Student: The target is signal peptidase I from Actinomycetes, possibly one domain of it. The face to be covered is crowded with arginine and lysine, broken up by small greasy patches and a few acids. How does a nanobody hold on to so much positive charge? Here are the two chains, each numbered straight through from its first residue.
Target sequence: MDDNVYVGNAGKDAAVDRGWLLGHFKPDGDPRHSDDLEIKWGVHPRGDRRAQWVRGEERTALQVLVSGRFRVEFPGRSVVLEEQGDYVVWGRGVDHSWVAEEESVVLTVRWPSVPGYAVPQEPAGE
Starting nanobody: DVQLQESGGGLVQAGGSLRLSCAASGSTIGSLEVGWWRQAPGKEREFVARIDSDDGPNLADSVKGRFTISIDSAENTLALQMNRLKPEDTAVYYCFAAAFRGYWGQGTQVTVSS

Co-folded model of the target and the binder:
């Protein structure tokens, strides 16, 4: 009988579900399964970025810098996370993008975690 | 440990097409954050494309509409279809995957002649 406790390492566990450590996409019965929030360990080489802004996002998001230098872009302002533990939170509907100015590791938390934005397989054009 | 091997580079005339492939071993490529970077002579390595868990393909503005990124789960490969190539696309193209740490392939040369 397991004790419903999972112990892991985010860097090692990020090789599954494209860096997502916790959320609706974990198996039923796993303590990492949750519909309430999802958590991602993001490893970004220098110059990594979103090419397209995220628009119309219905989730609230938190990003915490683990290491590196990571810029989060919003309409009319930007925020640079540059010390371990720097974080930013944005609510529903806030358009955003980001750039890793240096090799960075970022912990992302978003809520809620609901089906319909699971890790995509092959987009059209295979 | 994850190993990545690119293929499909070569010499092509402007306006032509190439398809790059990145084979992964040691892990399932669809389970990793993956993408393509490139490095032109005398420049820093730059982002080209990734597959985002939210939006799927995410491509740099300079290649959007011309390049397509995809995963073949059966072959365990990441592909980059490059159409309407320009001399500015000349670079070594690298496959990247994030797992325990960042892993890079050895690179494949793409040369676009005018």
């Amino acid at each position: 009988m397991d004790d419903n406790v999972y112990v892991g390492n985010a860097g090692k566990d990020a090789a599954v579900d494209r860096g997502w450590l916790l959320g609706h996409f974990k198996p039923d019965g796993d303590p990492r399964h949750s519909d309430d929030l999802e958590i991602k360990w993001g490893v970004h080489p220098r110059g990594d970025r979103r090419a397209q802004w995220v628009r119309g996002e219905e989730r609230t998001a938190l990003q915490v810098l683990v290491s590196g230098r990571f810029r989060v872009e919003f309409p009319g302002r930007s925020v640079v996370l540059e010390e371990q533990g720097d974080y930013v939170v944005w609510g529903r509907g806030v358009d955003h993008s980001w750039v890793a100015e240096e090799e960075s590791v970022v912990l992302t938390v978003r809520w809620p975690s609901v089906p319909g934005y699971a890790v995509p397989q092959e987009p059209a054009g295979e | 440990d994850v190993q990545l091997q690119e293929s499909g580079g070569g010499l092509v005339q402007a306006g032509g097409s190439l398809r790059l492939s990145c084979a992964a071993s040691g892990s399932t490529i669809g389970s990793l954050e993956v993408g393509w970077w490139r490095q032109a002579p005398g420049k820093e390595r730059e982002f080209v494309a990734r597959i985002d868990s939210d939006d799927g393909p995410n491509l740099a503005d300079s290649v959007k509409g011309r390049f397509t990124i995809s995963i073949d789960s059966a072959e365990n490969t990441l592909a980059l279809q490059m159409n309407r190539l320009k001399p500015e696309d000349t670079a070594v193209y690298y496959c990247f995957a994030a797992a325990f740490r960042g892993y890079w392939g050895q690179g494949t040369q793409v040369t676009v002649s005018s």

Tutor: Mostly by offering acids. In the starting model, the binder's Glu33 pairs with the target's Lys40, its Glu44 with Arg46, its Asp52 and Asp55 with the target's Arg50, and its Asp54 with Arg59 and Arg110. The binder's own Arg50 does the reverse, pairing with the target's Asp48. Between the charges, Leu32, Phe96, Ala98 and Ala99 cover small nonpolar patches. All of this, poses and binding verdicts alike, is computed; none of it has been measured. Each variant is compared with the parent, meaning the best design so far, which at first is the starting nanobody.

Student: Take S31L+E33W+F96M. Ser31 and Glu33 are in CDR1: the first shares a backbone-to-backbone hydrogen bond with the target's Arg18, and the second lies against Arg18 and pairs with Lys40. Phe96, in CDR3, rests on Pro45. What is the impact on predicted binding strength?

Tutor: It decreases, by a large margin, and the parent stays. The model finds no dependable way to dock this variant, so there are no new contacts to read. One plausible factor is that tryptophan cannot replace glutamate's negative charge opposite Lys40, but three substitutions came together and none can be singled out.

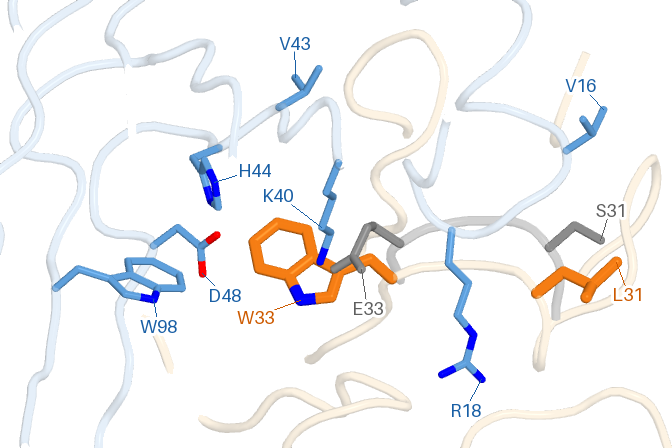
S31L and E33W in close-up, old side chains gray, new ones orange and the target's residues blue, including Arg18, Lys40 and Trp98. Dashes in these pictures mark polar contacts in a single prediction; the text counts only contacts that most of the models share.

Student: Next is A98L, a single substitution in CDR3. Ala98 sits against the target's Val43. Would you class the variant as affinity-enhancing, affinity-reducing or neutral?

Tutor: Affinity-reducing, as predicted, and strongly so. The parent is unchanged. Again the modelled complex loses any trustworthy arrangement. Leucine is as nonpolar as alanine but much larger, so the likely trouble is size: there may be no room for it beside Val43.

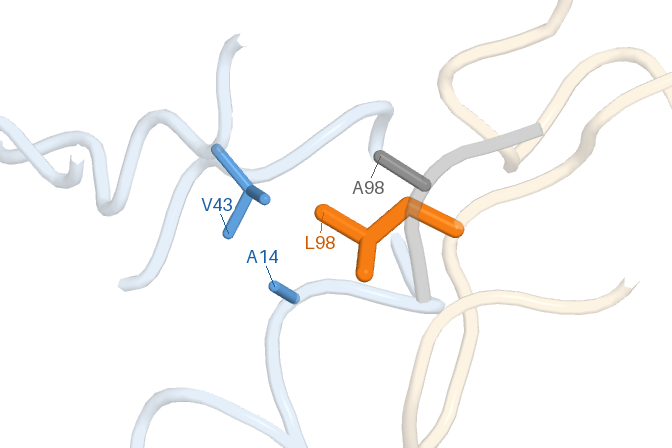
A98L in close-up, with the target's Ala14 and Val43.

Student: Now three CDR2 substitutions, I51V+D54R+D55G. Ile51 lies on the target's Arg18, Asp54 pairs with Arg59 and Arg110, and Asp55 pairs with the target's Arg50. Is this variant a downgrade from the parent?

Tutor: No, the prediction makes it essentially a lateral move, so the parent stays. Val51 only grazes Arg18, Arg54 now lies on the target's Tyr117, and Gly55 makes light contacts at best. Elsewhere, the binder's Ser31 gains a hydrogen bond to the backbone of Ala15, while its Glu33, Phe47 and Arg50 each lose some packing. The gains and losses may offset each other, though the contacts cannot prove it.

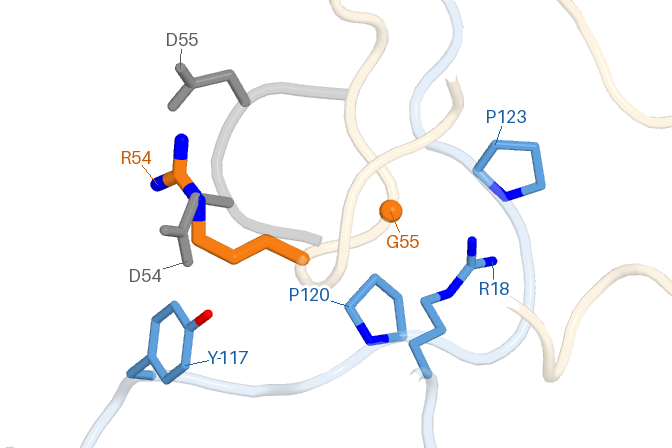
D54R and D55G in close-up, the old binder laid onto the new pose, with the target's Arg18, Tyr117, Pro120 and Pro123.

Student: L32D goes back to CDR1, where Leu32 covers the target's Ala15. True or false: relative to the parent, it would favor predicted binding.

Tutor: False; it is predicted to disfavor binding, and by a lot. The parent stays. No reliable pose emerges. The probable reason is polarity: aspartate puts a charge where a greasy side chain had met alanine.

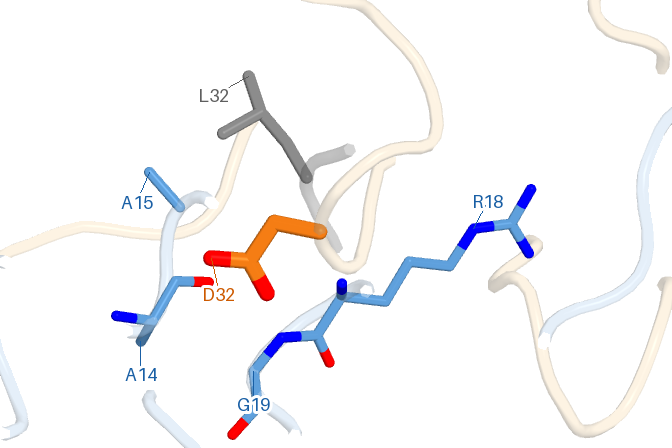
L32D in close-up, the variant laid onto the earlier design's pose, with the target's Ala14, Ala15, Arg18 and Gly19.

Student: R50Y+S53M changes two CDR2 positions. The binder's Arg50 pairs with the target's Asp48 and lies on Trp98; Ser53 hydrogen-bonds to Trp20. Does the pair impair predicted binding?

Tutor: Yes, binding is predicted to be badly impaired, and the parent is kept. The model cannot place the variant with any confidence. Tyrosine has no positive charge to answer Asp48, which may matter, but methionine arrived at the same time and the two effects cannot be separated here.

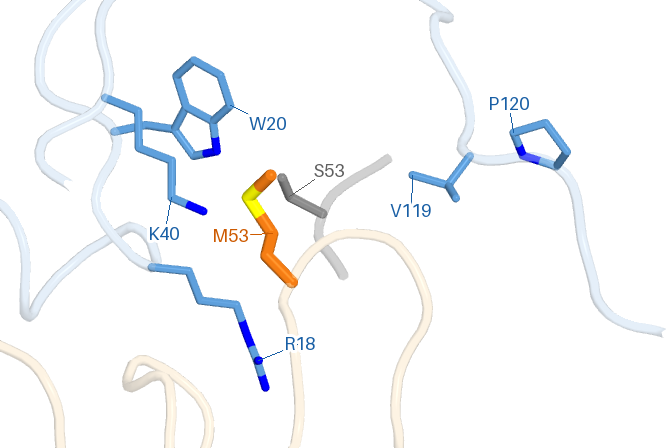
S53M in close-up, with the target's Arg18, Trp20, Lys40, Val119 and Pro120.

Student: What about G30R? Gly30, in CDR1, hydrogen-bonds to the target's Arg18 through its backbone. If this were the only difference from the parent, would predicted binding remain the same?

Tutor: Yes, about the same, so the parent does not change. Arg30 keeps the backbone hydrogen bond and adds packing against the target's Glu122. The extra contact brings no predicted gain, perhaps because the model shows it as simple packing and not as a charge pair.

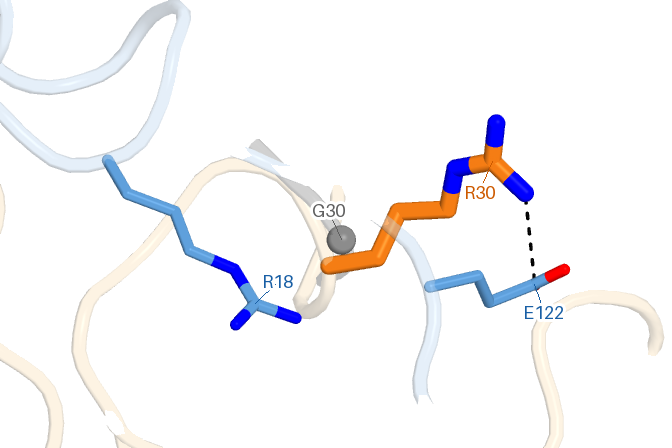
G30R in close-up, with the target's Arg18 and Glu122.

Student: R50H+S53I+G102R revisits the binder's Arg50, with its Asp48 pairing and Trp98 packing, and Ser53, with its hydrogen bond to Trp20. It also alters Gly102 in CDR3, which just brushes Val43. What is the impact on predicted binding strength?

Tutor: A large decrease; the parent stays. The modelled interface falls apart, leaving no contacts to interpret. Isoleucine cannot hydrogen-bond through its side chain as serine can, and histidine is a less dependable positive charge than arginine. Either could contribute, as could the new arginine at 102.

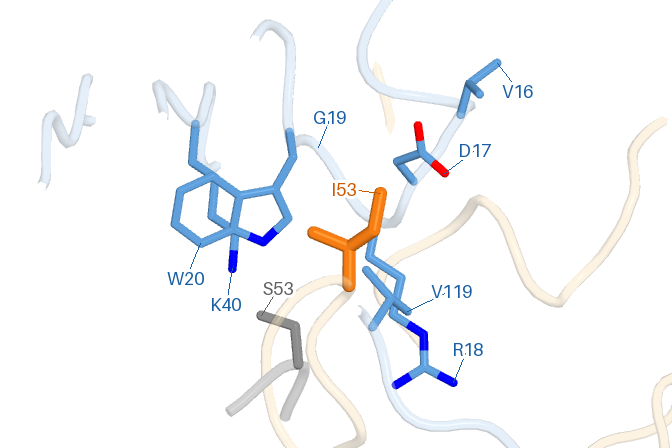
S53I in close-up, the variant laid onto the earlier design's pose, with the target's Asp17, Arg18, Trp20 and Lys40 among the residues drawn.

Student: G30S returns to that CDR1 glycine and its backbone hydrogen bond to Arg18. Affinity-enhancing, affinity-reducing or neutral?

Tutor: Neutral, according to the prediction, and the parent stays. Ser30 loses the backbone hydrogen bond and only skims the target's Arg18 and Val119. Since G30R kept that bond and also came out level, the bond probably contributes little by itself.

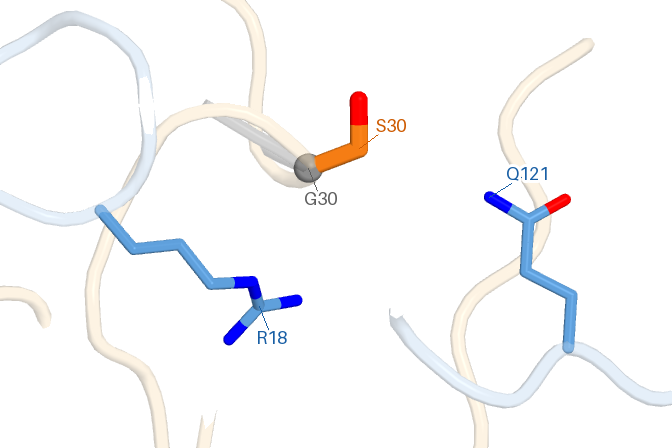
G30S in close-up, with the target's Arg18 and Gln121.

Student: D52N+D55T removes two CDR2 acids, both paired with the target's Arg50. Should the variant be considered a downgrade from the parent?

Tutor: Yes, a plain downgrade in the prediction, so the parent holds. Asn52 touches Arg18 only lightly, and Thr55 has no lasting contact with the target. The binder's Glu33 and Arg50 also lose packing, on Lys40 and Trp98. Both replacements are uncharged, so losing the attraction to the target's Arg50 is a reasonable explanation. Asp55 also gave way to glycine in a variant that held level, so position 52 may matter more, but nothing isolates it.

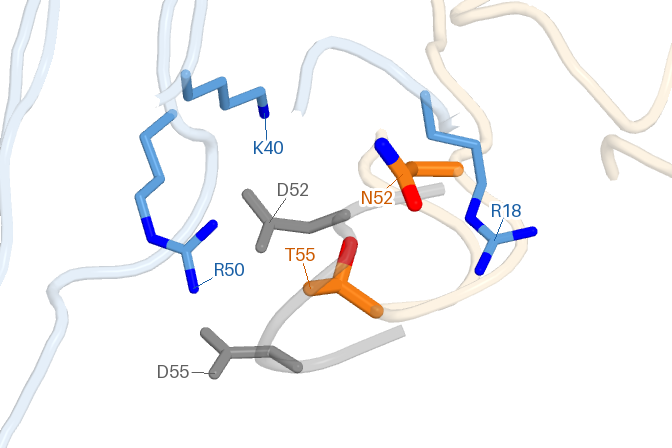
D52N and D55T in close-up, with the target's Arg18, Lys40 and Arg50.

Student: L32G tries another residue where Leu32 covers the target's Ala15. True or false: it would favor predicted binding relative to the parent.

Tutor: False; binding is predicted to be weaker, though the drop is smaller than with L32D. The parent stays. Gly32 makes only slight contact with Arg18, and nearby the binder's Glu33 loses its packing on Arg18 and its Ala99 loses Ala15. Glycine has no side chain to fill the space, which fits a loss of nonpolar cover.

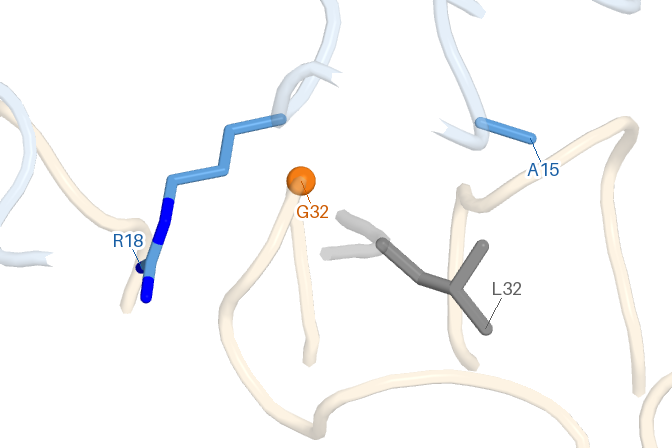
L32G in close-up, with the target's Ala15 and Arg18.

Student: R50Y now appears alone, replacing the binder arginine that pairs with Asp48 and packs on Trp98. Does it impair predicted binding?

Tutor: Yes, severely, and the parent stays. Once more no believable pose comes out. This single substitution is enough for a large predicted loss, consistent with a need for positive charge facing Asp48. It does not clear S53M, whose own effect remains unknown.

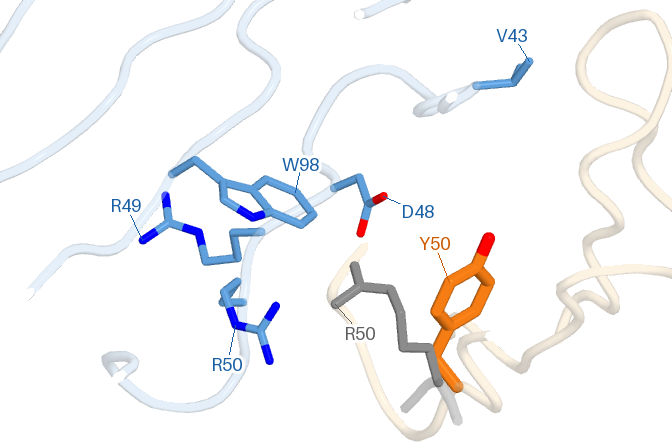
R50Y in close-up, with the target's Val43, Asp48, Arg49, Arg50 and Trp98.

Student: F96Y is a mild CDR3 substitution at the residue resting on the target's Pro45. If it were the only difference from the parent, would predicted binding remain the same?

Tutor: Yes, roughly the same, and the parent is retained. Tyr96 still packs on Pro45. The aromatic ring is preserved, which is probably why the added hydroxyl makes little difference.

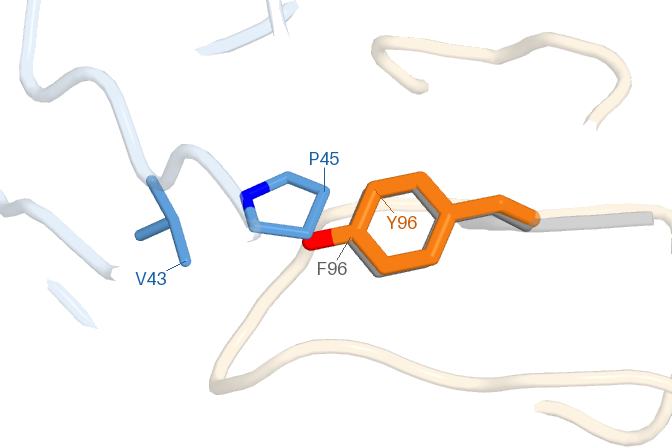
F96Y in close-up, with the target's Val43 and Pro45.

Student: S53N is a lone CDR2 substitution at the serine that hydrogen-bonds to Trp20. What is its impact on predicted binding strength?

Tutor: It increases, so S53N is carried forward in a new parent. Asn53's side chain hydrogen-bonds to the backbone of the target's Asp17 and packs on Arg18 and Trp20. The binder's Ser31 gains a hydrogen bond to Ala15's backbone, and Leu32's backbone gains one to Arg18, although Glu33 loses some packing. A larger side chain that is still polar plausibly reaches more of the target.

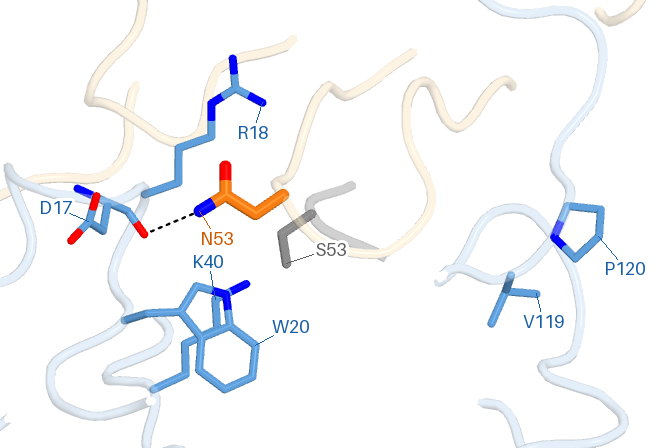
S53N in close-up, with the target's Asp17, Arg18, Trp20, Lys40, Val119 and Pro120.

Student: On that parent, R101Y+G102R changes two neighbors in CDR3, each only grazing the target's Val43. Affinity-enhancing, affinity-reducing or neutral?

Tutor: Affinity-reducing, with a large predicted loss; the S53N parent stays. The model offers no settled pose. Both new side chains are bulky, and crowding is possible, but the old contacts were so slight that they do not explain the result.

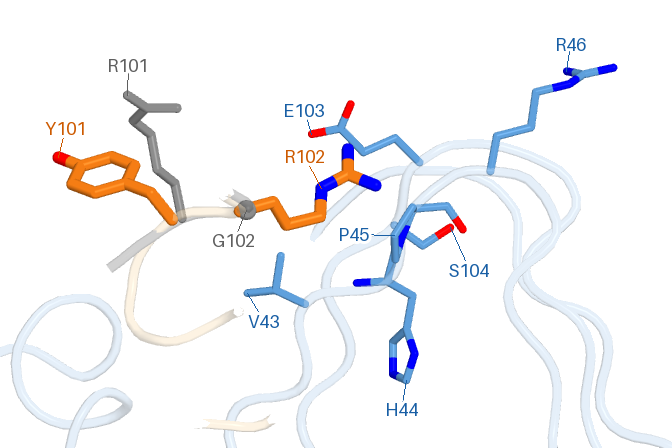
R101Y and G102R in close-up, the variant laid onto the earlier design's pose, with the target's Val43, His44, Pro45 and Arg46 among the residues drawn.

Student: L32I+D54K combines CDR1 and CDR2. Leu32 covers Ala15 and hydrogen-bonds to Arg18 through its backbone; Asp54 pairs with Arg59 and Arg110, though it also lies near the like-charged Glu57. Is this a downgrade from the parent?

Tutor: Yes, a large one by prediction, and the parent stays. Ile32 keeps both of leucine's contacts. Lys54 gives up the two arginines, packs on the target's Trp20 and Phe25, hydrogen-bonds to His24 and pairs with Glu38. Those contacts do not explain so steep a fall, especially as D54R sat in a variant that held level.

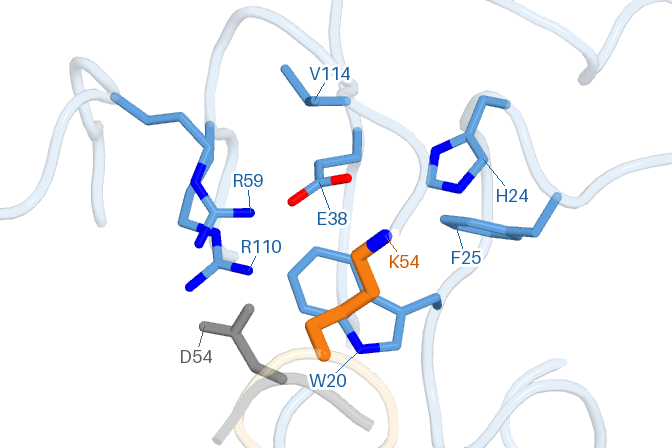
D54K in close-up, with the target's Trp20, His24, Phe25, Glu38, Arg59 and Arg110 among the residues drawn.

Student: D52E+F100A pairs a CDR2 substitution with one in CDR3. In this parent, Asp52 hydrogen-bonds to Arg18 through its backbone. Phe100 shares a backbone-to-backbone hydrogen bond with Gly11 and packs on Gly11 and Lys12. True or false: the pair would favor predicted binding.

Tutor: True; binding is predicted to improve, and both substitutions join S53N in the new parent. Glu52 lightly touches Arg18 and the target's Arg50. Ala100 keeps the backbone bond and the packing on Gly11 but leaves Lys12. On paper the contacts shrink, so they do not account for the gain, and neither substitution can claim it.

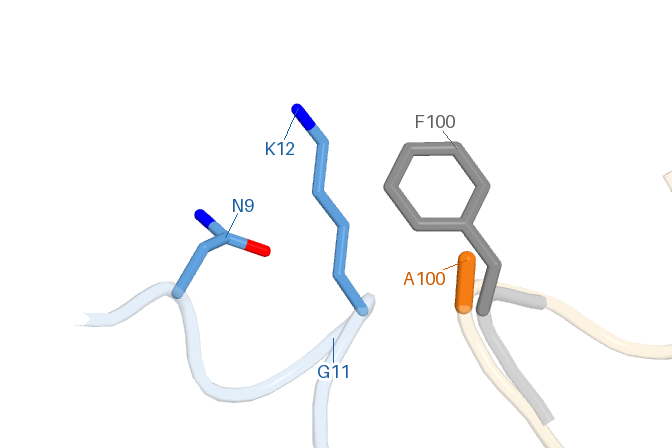
F100A in close-up, with the target's Asn9, Gly11 and Lys12.

Student: E33D+D55Q+N58D starts from that parent. Glu33 pairs with Lys40, Asp55 with the target's Arg50, and Asn58, also in CDR2, packs on Ala51 and hydrogen-bonds to its backbone. Does this trio impair predicted binding?

Tutor: No, it is predicted to improve binding, and all three are carried forward. Asp33 keeps the Lys40 pairing and packs on Arg18. Gln55 moves to Val54 and the backbone of Arg55. Asp58 pairs with the target's Arg50 while hydrogen-bonding to the backbones of Ala51 and Gln52. The new acid beside Arg50 is a sensible candidate for the gain, but the three were never separated.

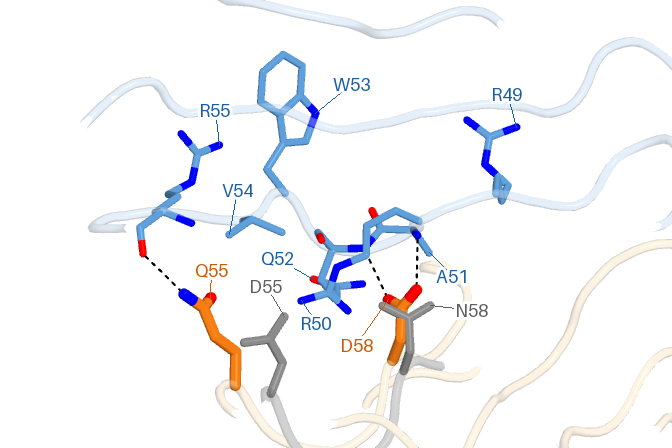
D55Q and N58D in close-up, with the target's Arg50, Ala51, Gln52, Val54 and Arg55 among the residues drawn.

Student: So which design is the overall best?

Tutor: This one, carrying E33D, D52E, S53N, D55Q, N58D and F100A. It is predicted to be far better than the starting nanobody, with a confidently modelled interface.
Final nanobody: DVQLQESGGGLVQAGGSLRLSCAASGSTIGSLDVGWWRQAPGKEREFVARIENDQGPDLADSVKGRFTISIDSAENTLALQMNRLKPEDTAVYYCFAAAARGYWGQGTQVTVSS

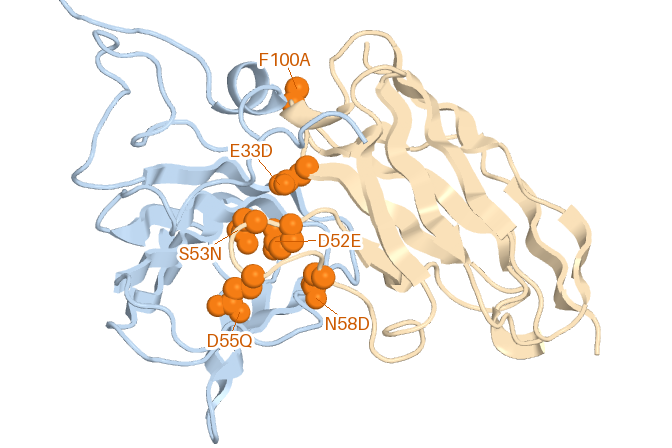
The whole final complex, target pale blue and binder pale orange, with the side chains that differ from the start as orange spheres.

Student: What, then, does this target want from a binder?

Tutor: The predictions favor acids set against its basic residues. Keep one at binder position 33 for Lys40; aspartate and glutamate both appear in well-ranked designs. Around the target's Arg50, the final model uses Glu52 and Asp58, though both arrived in company. Position 55 looks flexible: glycine appeared in a level variant, glutamine in a better one and threonine in a worse one. At 54, aspartate is the safer choice, since the evidence on positive replacements is mixed.

The exception is binder position 50, where the predictions favor arginine facing Asp48; tyrosine alone is costly there. Position 53 favors asparagine, polar and a little longer than serine, while methionine and isoleucine were seen only beside changes at 50.

For the greasy patches, position 32 wants a real nonpolar side chain, so avoid aspartate and glycine; isoleucine keeps the contacts but is untested alone. Position 96 accepts phenylalanine or tyrosine on Pro45. Position 98 should stay small beside Val43, and alanine appears sufficient at 100. Position 30 tolerates change without rewarding it. Be wary of bulk at 101 and 102, although those substitutions never appeared singly.